# Nanobody variants against acyl carrier protein

The target is a bacterial acyl carrier protein.

Target sequence: MILTKAELFSKVTEVLVDHFELEQSLIKPEARLLEDLDLDSIDGIELILKLEEQYGEKISAENLKAARTVQDVVNALDNLVLTGDEQNGDSGSTQEK

Starting nanobody, numbered sequentially rather than by an antibody scheme: DVQLVESGGGLVQPGGSLRLSCAASGFTFSLYLMSWFRQAPGKEREFIGAIDTSSGRTYYADSEKGRFTISRDNSKNTLYLQMNSLRPEDTAVYYCAAGDEGGVFAFLNPDYWGQGTLVTVSS

Folding the sequences together gives this model.
């Protein structure tokens, strides 16, 4: 239930590799979704929906509004998991609307 | 100034078809994700689908189950929604929206919205 940022990164990577068929070597925390991974806005919709399936929760626009990199997506998911669960993790009790 | 103006709404019988247009001005249309939303009376605004900039790739929410087609004509700065097999549940105000392509999640927080065009599906 409580996932570390490293575990979240791995799950996001799985979606990027399995659904989007990206090479795993391209997927780094600093990789930019559009510029480095060639994901367009349609890919963004699909990515959010696939991640929502895994977590059973809606991902808010505020969490992803400024996301540009893989790490930004991981950080947004970390906030969601903490908001939807009794926090007991490295990330603490970061709140998101 | 930025404007998005929807047109083509009206009264249509169940099973009918309707084509909506969204004329855009005041921004570089070809650089924006364009999307359609609708809002039925007393309900939250609902995402219908989106179409990417130059690729023309589309995404559709499951609610329309393949009855709607989104297209765009960047030379005319116009977004289209072709609606087929219309049902009373499709009655809503339909809005177009534009999101800056700078982020891949532009559909979550569109920068610009139109005023809406009413579609009424009734026998």
């Amino acid at each position: 239930m409580i996932l570390t940022k490293a575990e979240l990164f791995s799950k996001v990577t799985e979606v990027l590799v399995d659904h989007f068929e990206l090479e795993q070597s391209l997927i780094k925390p600093e990789a930019r979704l559009l510029e480095d991974l060639d994901l367009d806005s349609i890919d963004g919709i699909e990515l959010i929906l696939k991640l929502e399936e895994q977590y059973g929760e809606k991902i808010s626009a505020e969490n992803l509004k400024a996301a540009r990199t893989v790490q930004d997506v991981v950080n947004a998911l970390d906030n969601l998991v903490l908001t939807g669960d009794e926090q007991n993790g490295d990330s603490g009790s970061t709140q998101e609307k | 100034d930025v404007q998005l103006v929807e047109s083509g709404g009206g009264l249509v019988q169940p099973g009918g078809s309707l084509r909506l247009s969204c004329a855009a001005s005041g921004f570089t249309f070809s650089l924006y994700l364009m999307s359609w939303f609708r809002q039925a009376p007393g309900k939250e605004r609902e995402f219908i689908g989106a179409i990417d900039t130059s690729s023309g790739r589309t995404y559709y929410a499951d609610s329309e189950k393949g009855r709607f087609t989104i297209s765009r004509d960047n030379s005319k700065n116009t977004l289209y929604l072709q609606m087929n097999s219309l049902r009373p549940e499709d009655t809503a105000v339909y809005y177009c929206a534009a999101g800056d392509e700078g982020g891949v999640f532009a559909f979550l927080n569109p920068d610009y919205w139109g005023q809406g065009t009413l579609v009424t599906v009734s026998s």

All structures and binding effects described here are computed predictions, not experimental measurements.

## Y59I and L108F

Problem: Binder Tyr59 in CDR2 rests against target Ile42, Ile45 and Leu49, while Leu108 in CDR3 meets target Ala61 and Leu64. Is the Y59I/L108F mutant predicted to bind more tightly or more loosely than the starting nanobody?

Solution: More loosely, so the start remains the current lead. The mutant cannot be placed reliably on the target, and neither replacement can be blamed individually.

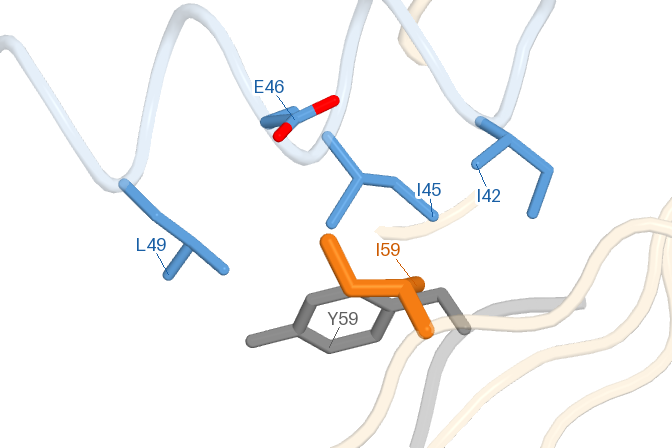
Y59I beside target Ile42, Ile45 and Leu49, with the old side chain gray, the new one orange and target residues blue. Here and below, any dashes link polar atoms that lie close in one sampled model; only those that persist from model to model count as bonds in the text.

## V104I

Problem: Binder Val104 in CDR3 touches target Leu33, Leu34, Asp40 and Gly44. Would V104I disrupt binding?

Solution: No, predicted binding looks undisturbed. Isoleucine, one carbon larger, also reaches target Leu39, without evident benefit here. Val104 stays.

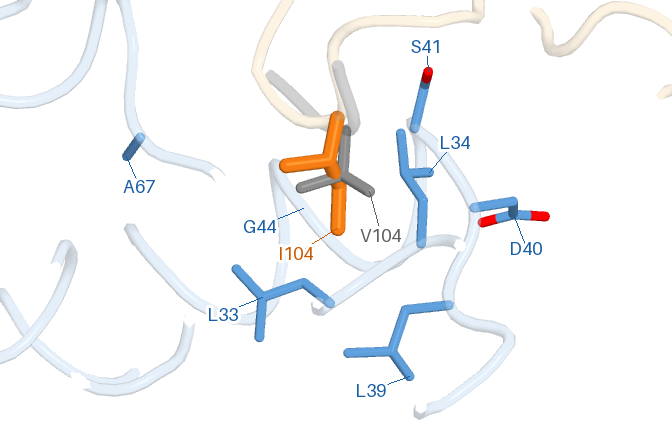
V104I among target Leu33, Leu34, Leu39 and Asp40.

## S55D and V104I

Problem: Binder Ser55 in CDR2 grazes target Asp40, which binder Val104 also contacts. With S55D and V104I, would the complex be more or less stable?

Solution: About equally stable, as modelled. Ile104 again adds target Leu39, while Asp55 brings negative charge near target Asp40. The effects may be small or may cancel. Neither replacement is kept.

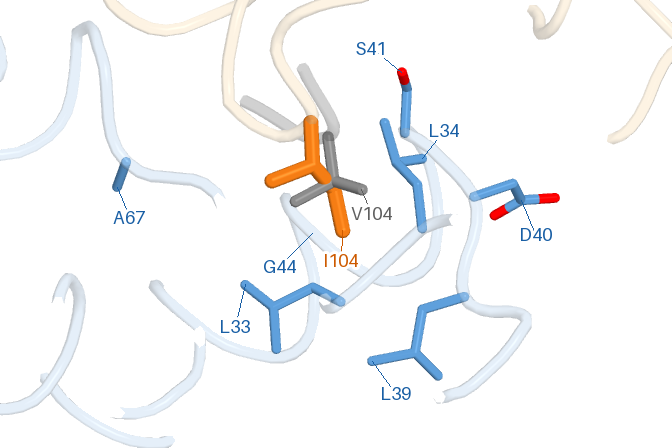
V104I with target Leu33, Leu34, Leu39 and Gly44.

## G103W

Problem: Binder Gly103 in CDR3 only brushes target Ser41 and Arg68. Does G103W give the target a stronger partner than the current lead?

Solution: No, an equivalent one is predicted. Tryptophan leans on target Lys65, but binder Gly102 loses its backbone hydrogen bond to target Arg68, and binder Val104 leaves target Asp40 and Gly44. The bulk seems to trade one contact for others, and Gly103 stays.

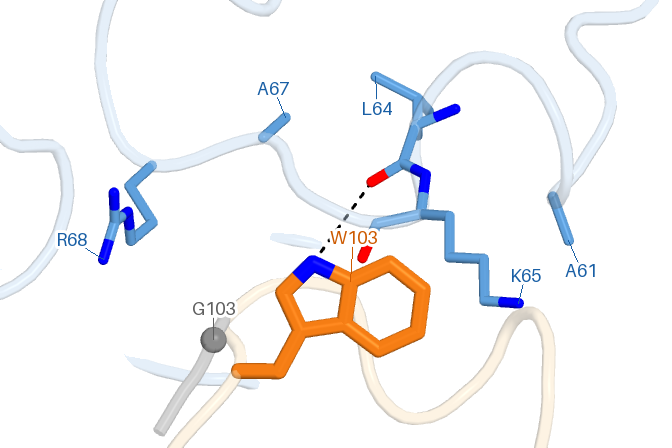
G103W near target Lys65 and Arg68.

## Y59L and G103L

Problem: Binder Tyr59 covers target Ile42, Ile45 and Leu49, and binder Gly103 skims target Ser41 and Arg68. Do Y59L and G103L impair binding?

Solution: No, computed binding is left intact. Leu59 keeps tyrosine's partners and adds target Glu46, suggesting that the ring is dispensable, and binder Leu33 gains target Ile42. Leu103 hardly reaches target Ser41 and Lys65, while binder Gly102 and Val104 lose the same contacts as with G103W. The current lead is unchanged.

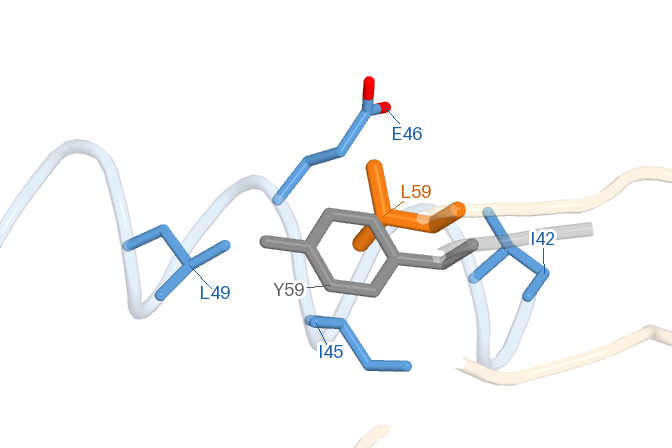
Y59L against target Ile42, Ile45, Glu46 and Leu49.

## F105L and F107I

Problem: In CDR3, binder Phe105 nestles among target Leu33, Gly44, Leu47, Ile48, Leu64, Ala67 and Val73, and binder Phe107 meets target Ile45 and Ile48. Will F105L and F107I let the binder engage more strongly?

Solution: No, weaker engagement is predicted, with no dependable bound structure. Smaller side chains may underfill this hydrophobic, largely helical site, though their effects cannot be separated. Both phenylalanines stay.

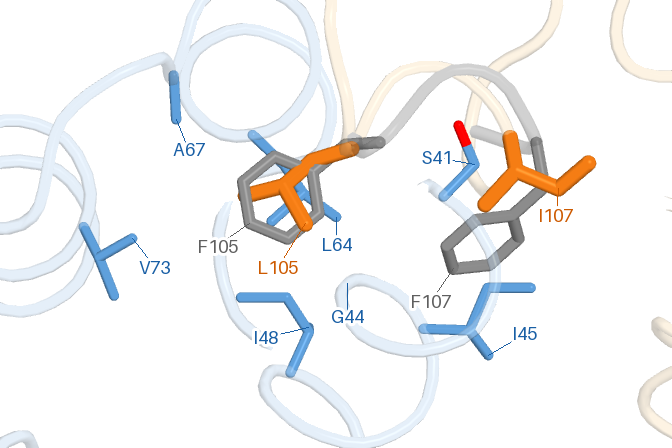
F105L and F107I with target Ile45, Ile48, Leu64 and Val73.

## G103D

Problem: Binder Gly103 lies just within reach of target Ser41 and Arg68. Does the G103D mutant bind more tightly or more loosely than the current lead?

Solution: More tightly, by prediction, and it becomes the current lead. Asp103 only grazes target Ser41, and binder Val104 loses target Asp40 and Gly44, so the contacts do not explain the gain. Longer-range attraction to target Arg68 is one possibility.

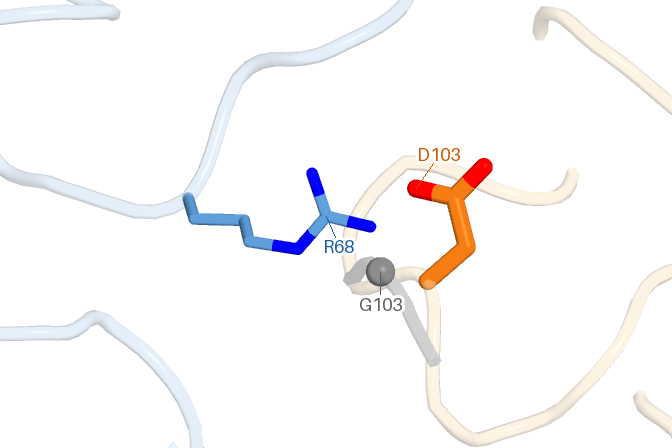
G103D shown with target Arg68.

## R57K and F105Y

Problem: Binder Arg57 in CDR2 forms salt bridges with target Asp40 and Asp43 and touches Ile42. Binder Phe105 occupies the hydrophobic pocket. Would R57K and F105Y disrupt binding?

Solution: Yes, predicted binding is severely disrupted, and the pair is dropped. No trustworthy arrangement emerges. Lysine may bridge two carboxylates less well than arginine, or tyrosine's hydroxyl may be costly to bury.

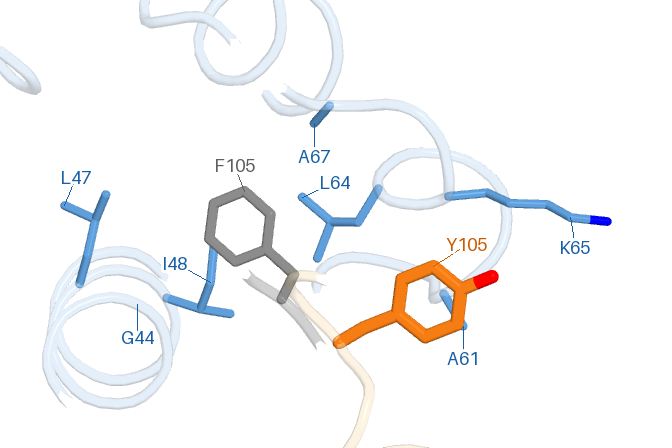
F105Y among target Leu47, Ile48, Leu64 and Ala67.

## I51L and Y59K

Problem: In CDR2, binder Ile51 brushes target Ile42, and binder Tyr59 now contacts target Ile42, Ile45, Glu46 and Leu49. With I51L and Y59K, would the complex be more or less stable?

Solution: More stable in the model, and both replacements join the current lead. Leu51 remains peripheral, while Lys59 touches only target Ile45 and Glu46. No salt bridge appears there, and the contacts leave the source of the gain unclear.

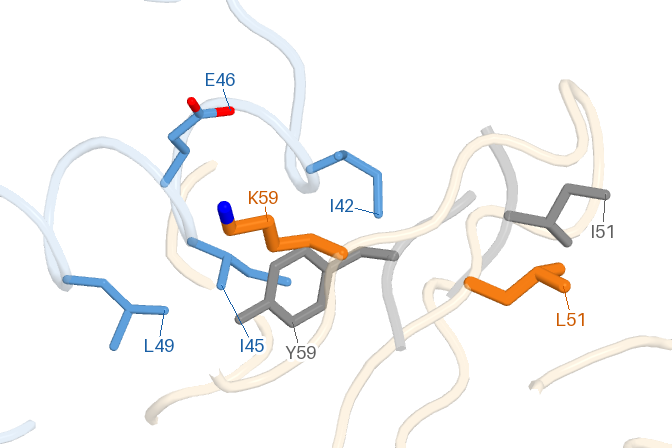
Y59K and I51L with target Ile42, Ile45 and Glu46.

## K59D

Problem: Binder Lys59 lies against target Ile45 and Glu46. Does K59D give the target a stronger partner?

Solution: No, the prediction is an equivalent one. Asp59 keeps target Ile45 and sits near the like-charged Glu46. Tolerance of this reversal suggests that charge matters little here. Lys59 stays.

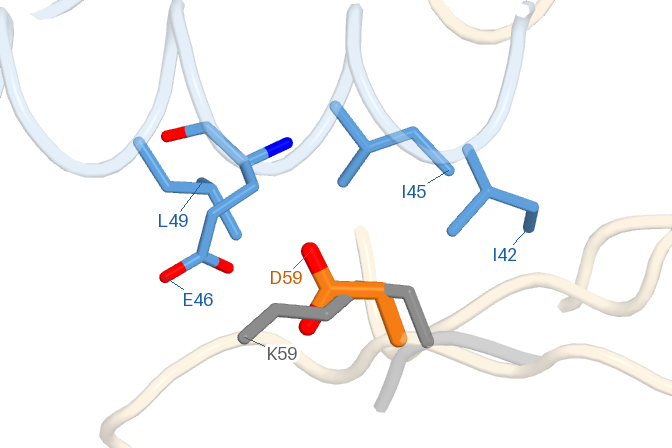
K59D beside target Ile45 and Glu46.

## R57E and N109W

Problem: Binder Arg57 pairs with target Asp40 and Asp43, and Asn109 in CDR3 hydrogen-bonds to the backbone of target Ala61. Do R57E and N109W impair binding?

Solution: Yes, modelled binding is impaired, and neither is kept. Glu57 still touches target Ile42 but loses both salt bridges and faces Asp40. Trp109 retains the hydrogen bond and lies along target Ala61, Glu62 and Lys65. The charge reversal seems the likelier cause, though it is not tested alone.

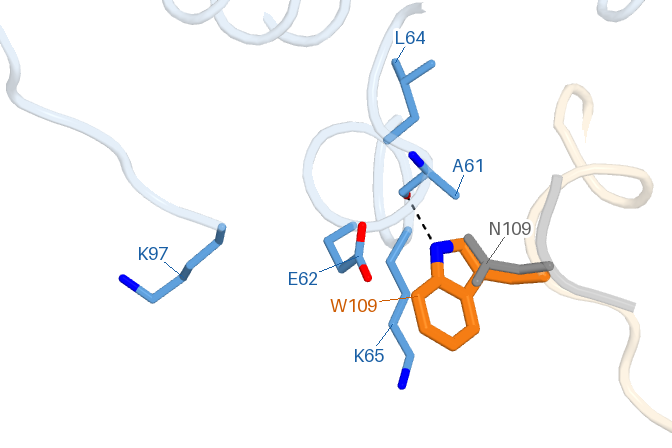
N109W near target Ala61, Glu62 and Lys65.

## A50Y and L108T

Problem: Binder Ala50 in CDR2 skims target Ile42 and Ile45, while binder Leu108 rests on target Ala61 and Leu64. Will A50Y and L108T let the binder engage more strongly?

Solution: No, far weaker engagement is expected, so the current lead stands. The bound geometry is uncertain. Tyrosine might crowd the interface, and the smaller, polar threonine might sacrifice hydrophobic contact.

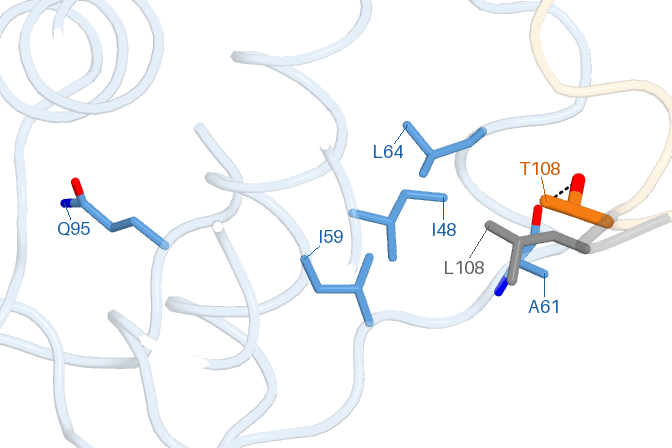
L108T with target Ile48, Ala61 and Leu64.

## N109M

Problem: Binder Asn109 makes a hydrogen bond to the backbone of target Ala61. Does the N109M mutant bind more tightly or more loosely than the current lead?

Solution: More loosely, as computed. Methionine touches target Ala61 and Lys65 but lacks the hydrogen bond, which nonpolar contact apparently fails to replace. Asn109 stays.

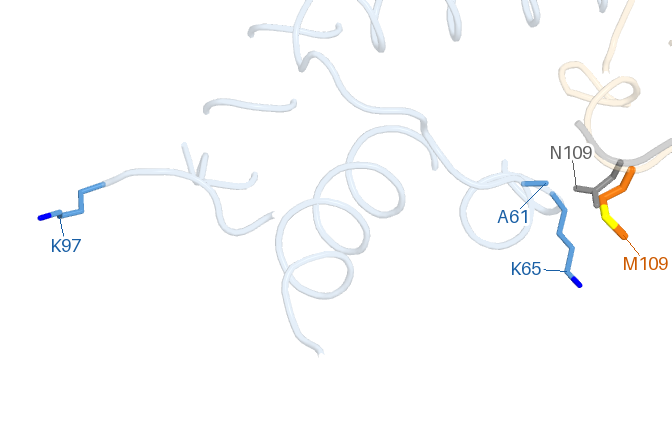
N109M beside target Ala61 and Lys65.

## D52L and V104I

Problem: Binder Asp52 in CDR2 touches target Ile42 and sits near target Asp40. Binder Val104 now contacts target Leu33 and Leu34. Would D52L and V104I disrupt binding?

Solution: No, they enhance predicted binding, and both enter the current lead. Leu52 fits against target Asp40 and Ile42, Ile104 adds target Leu39, Asp40 and Gly44, and binder Lys59 gains target Ile42. Relief of charge repulsion at position 52 is plausible, since V104I alone is neutral in the starting design, but both may contribute here.

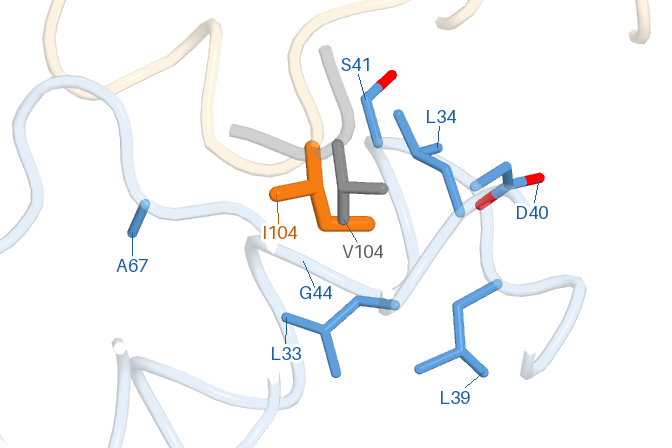
V104I amid target Leu33, Leu34, Leu39, Asp40 and Gly44.

## L33Y and P110N

Problem: Binder Leu33 in CDR1 contacts target Ser41, Ile42 and Ile45, while Pro110 in CDR3 has no lasting target contact. With L33Y and P110N, would the complex be more or less stable?

Solution: Far less stable by prediction, so both are dropped. Tyr33 loses target Ile42, and Asn110 makes no consistent contact. Binder Phe47 loses target Ile45, and binder Phe105 loses target Leu47. New hydrogen bonds involving backbone link binder Asp103 to target Ser41 and binder Asn109 to target Lys65. The larger ring or the loss of proline's rigidity may unsettle the hydrophobic fit.

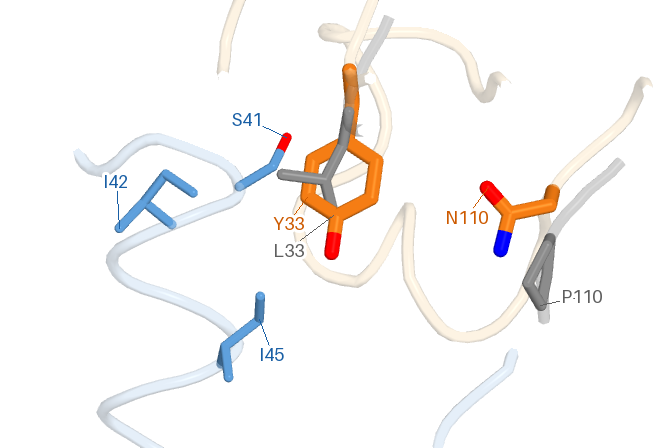
L33Y and P110N with target Ser41, Ile42 and Ile45.

## K59Y

Problem: Binder Lys59 now touches target Ile42, Ile45 and Glu46. Does K59Y give the target a stronger partner?

Solution: No, an equivalent one is expected. Tyrosine keeps those contacts and adds target Leu49, again suggesting a permissive position. Lys59 stays.

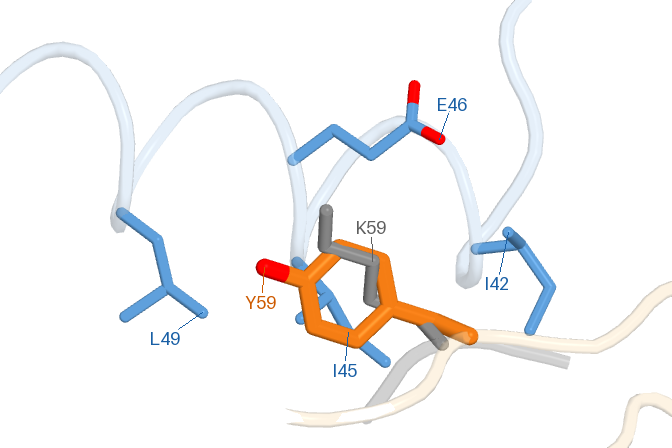
K59Y against target Ile42, Ile45, Glu46 and Leu49.

## L51F

Problem: Binder Leu51 makes only glancing contact with target Ile42. Does L51F impair binding?

Solution: No, predicted binding is left intact. Phe51 has no persistent target contact, so this position probably contributes little directly. Leu51 stays.

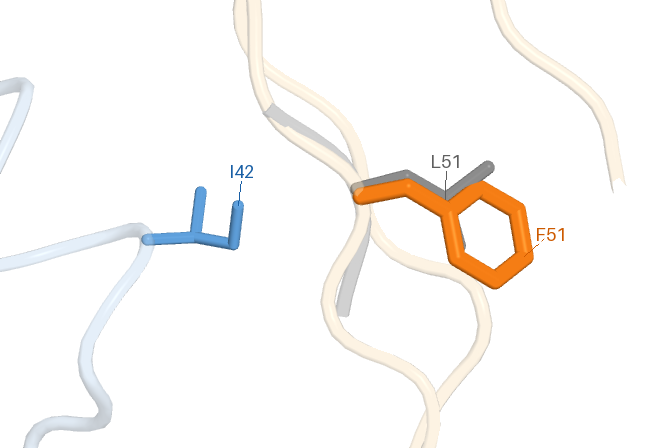
L51F shown with target Ile42.

## The final design and what the target wants

The best design carries I51L, D52L, Y59K, G103D and V104I, and is predicted to bind far better than the start.

Final sequence: DVQLVESGGGLVQPGGSLRLSCAASGFTFSLYLMSWFRQAPGKEREFIGALLTSSGRTKYADSEKGRFTISRDNSKNTLYLQMNSLRPEDTAVYYCAAGDEGDIFAFLNPDYWGQGTLVTVSS

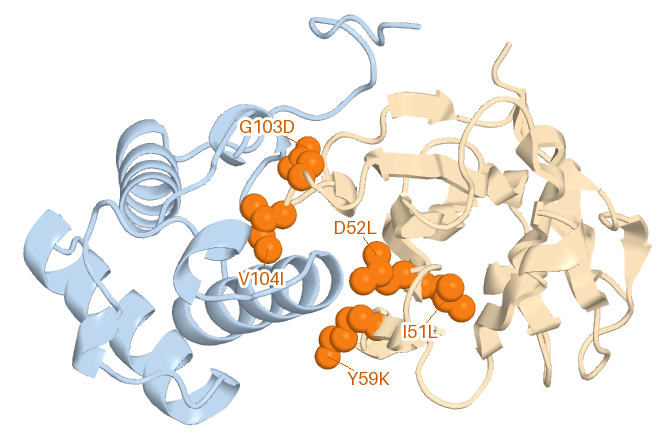
The final complex, with the target pale blue, the binder pale orange and side chains that differ from the start as orange spheres.

The predictions favor a hydrophobic CDR3 face, with binder Phe105 in the pocket and Ile104 or Val104, Phe107 and Leu108 around it. Binder Leu33, Leu52 and framework Phe47 together cover target Ile42 and Ile45. The favored polar anchors are binder Arg57, bridging target Asp40 and Asp43, and a hydrogen-bond donor such as Asn109 for the backbone of target Ala61. Aspartate is preferred at binder position 103, for uncertain reasons, while positions 51 and 59 tolerate several side chains.

The predictions argue against methionine at binder position 109. On the less direct evidence of paired replacements, they also discourage acids at 52 and 57, smaller or more polar side chains at 105, 107 and 108, and tyrosine at 33 or 50.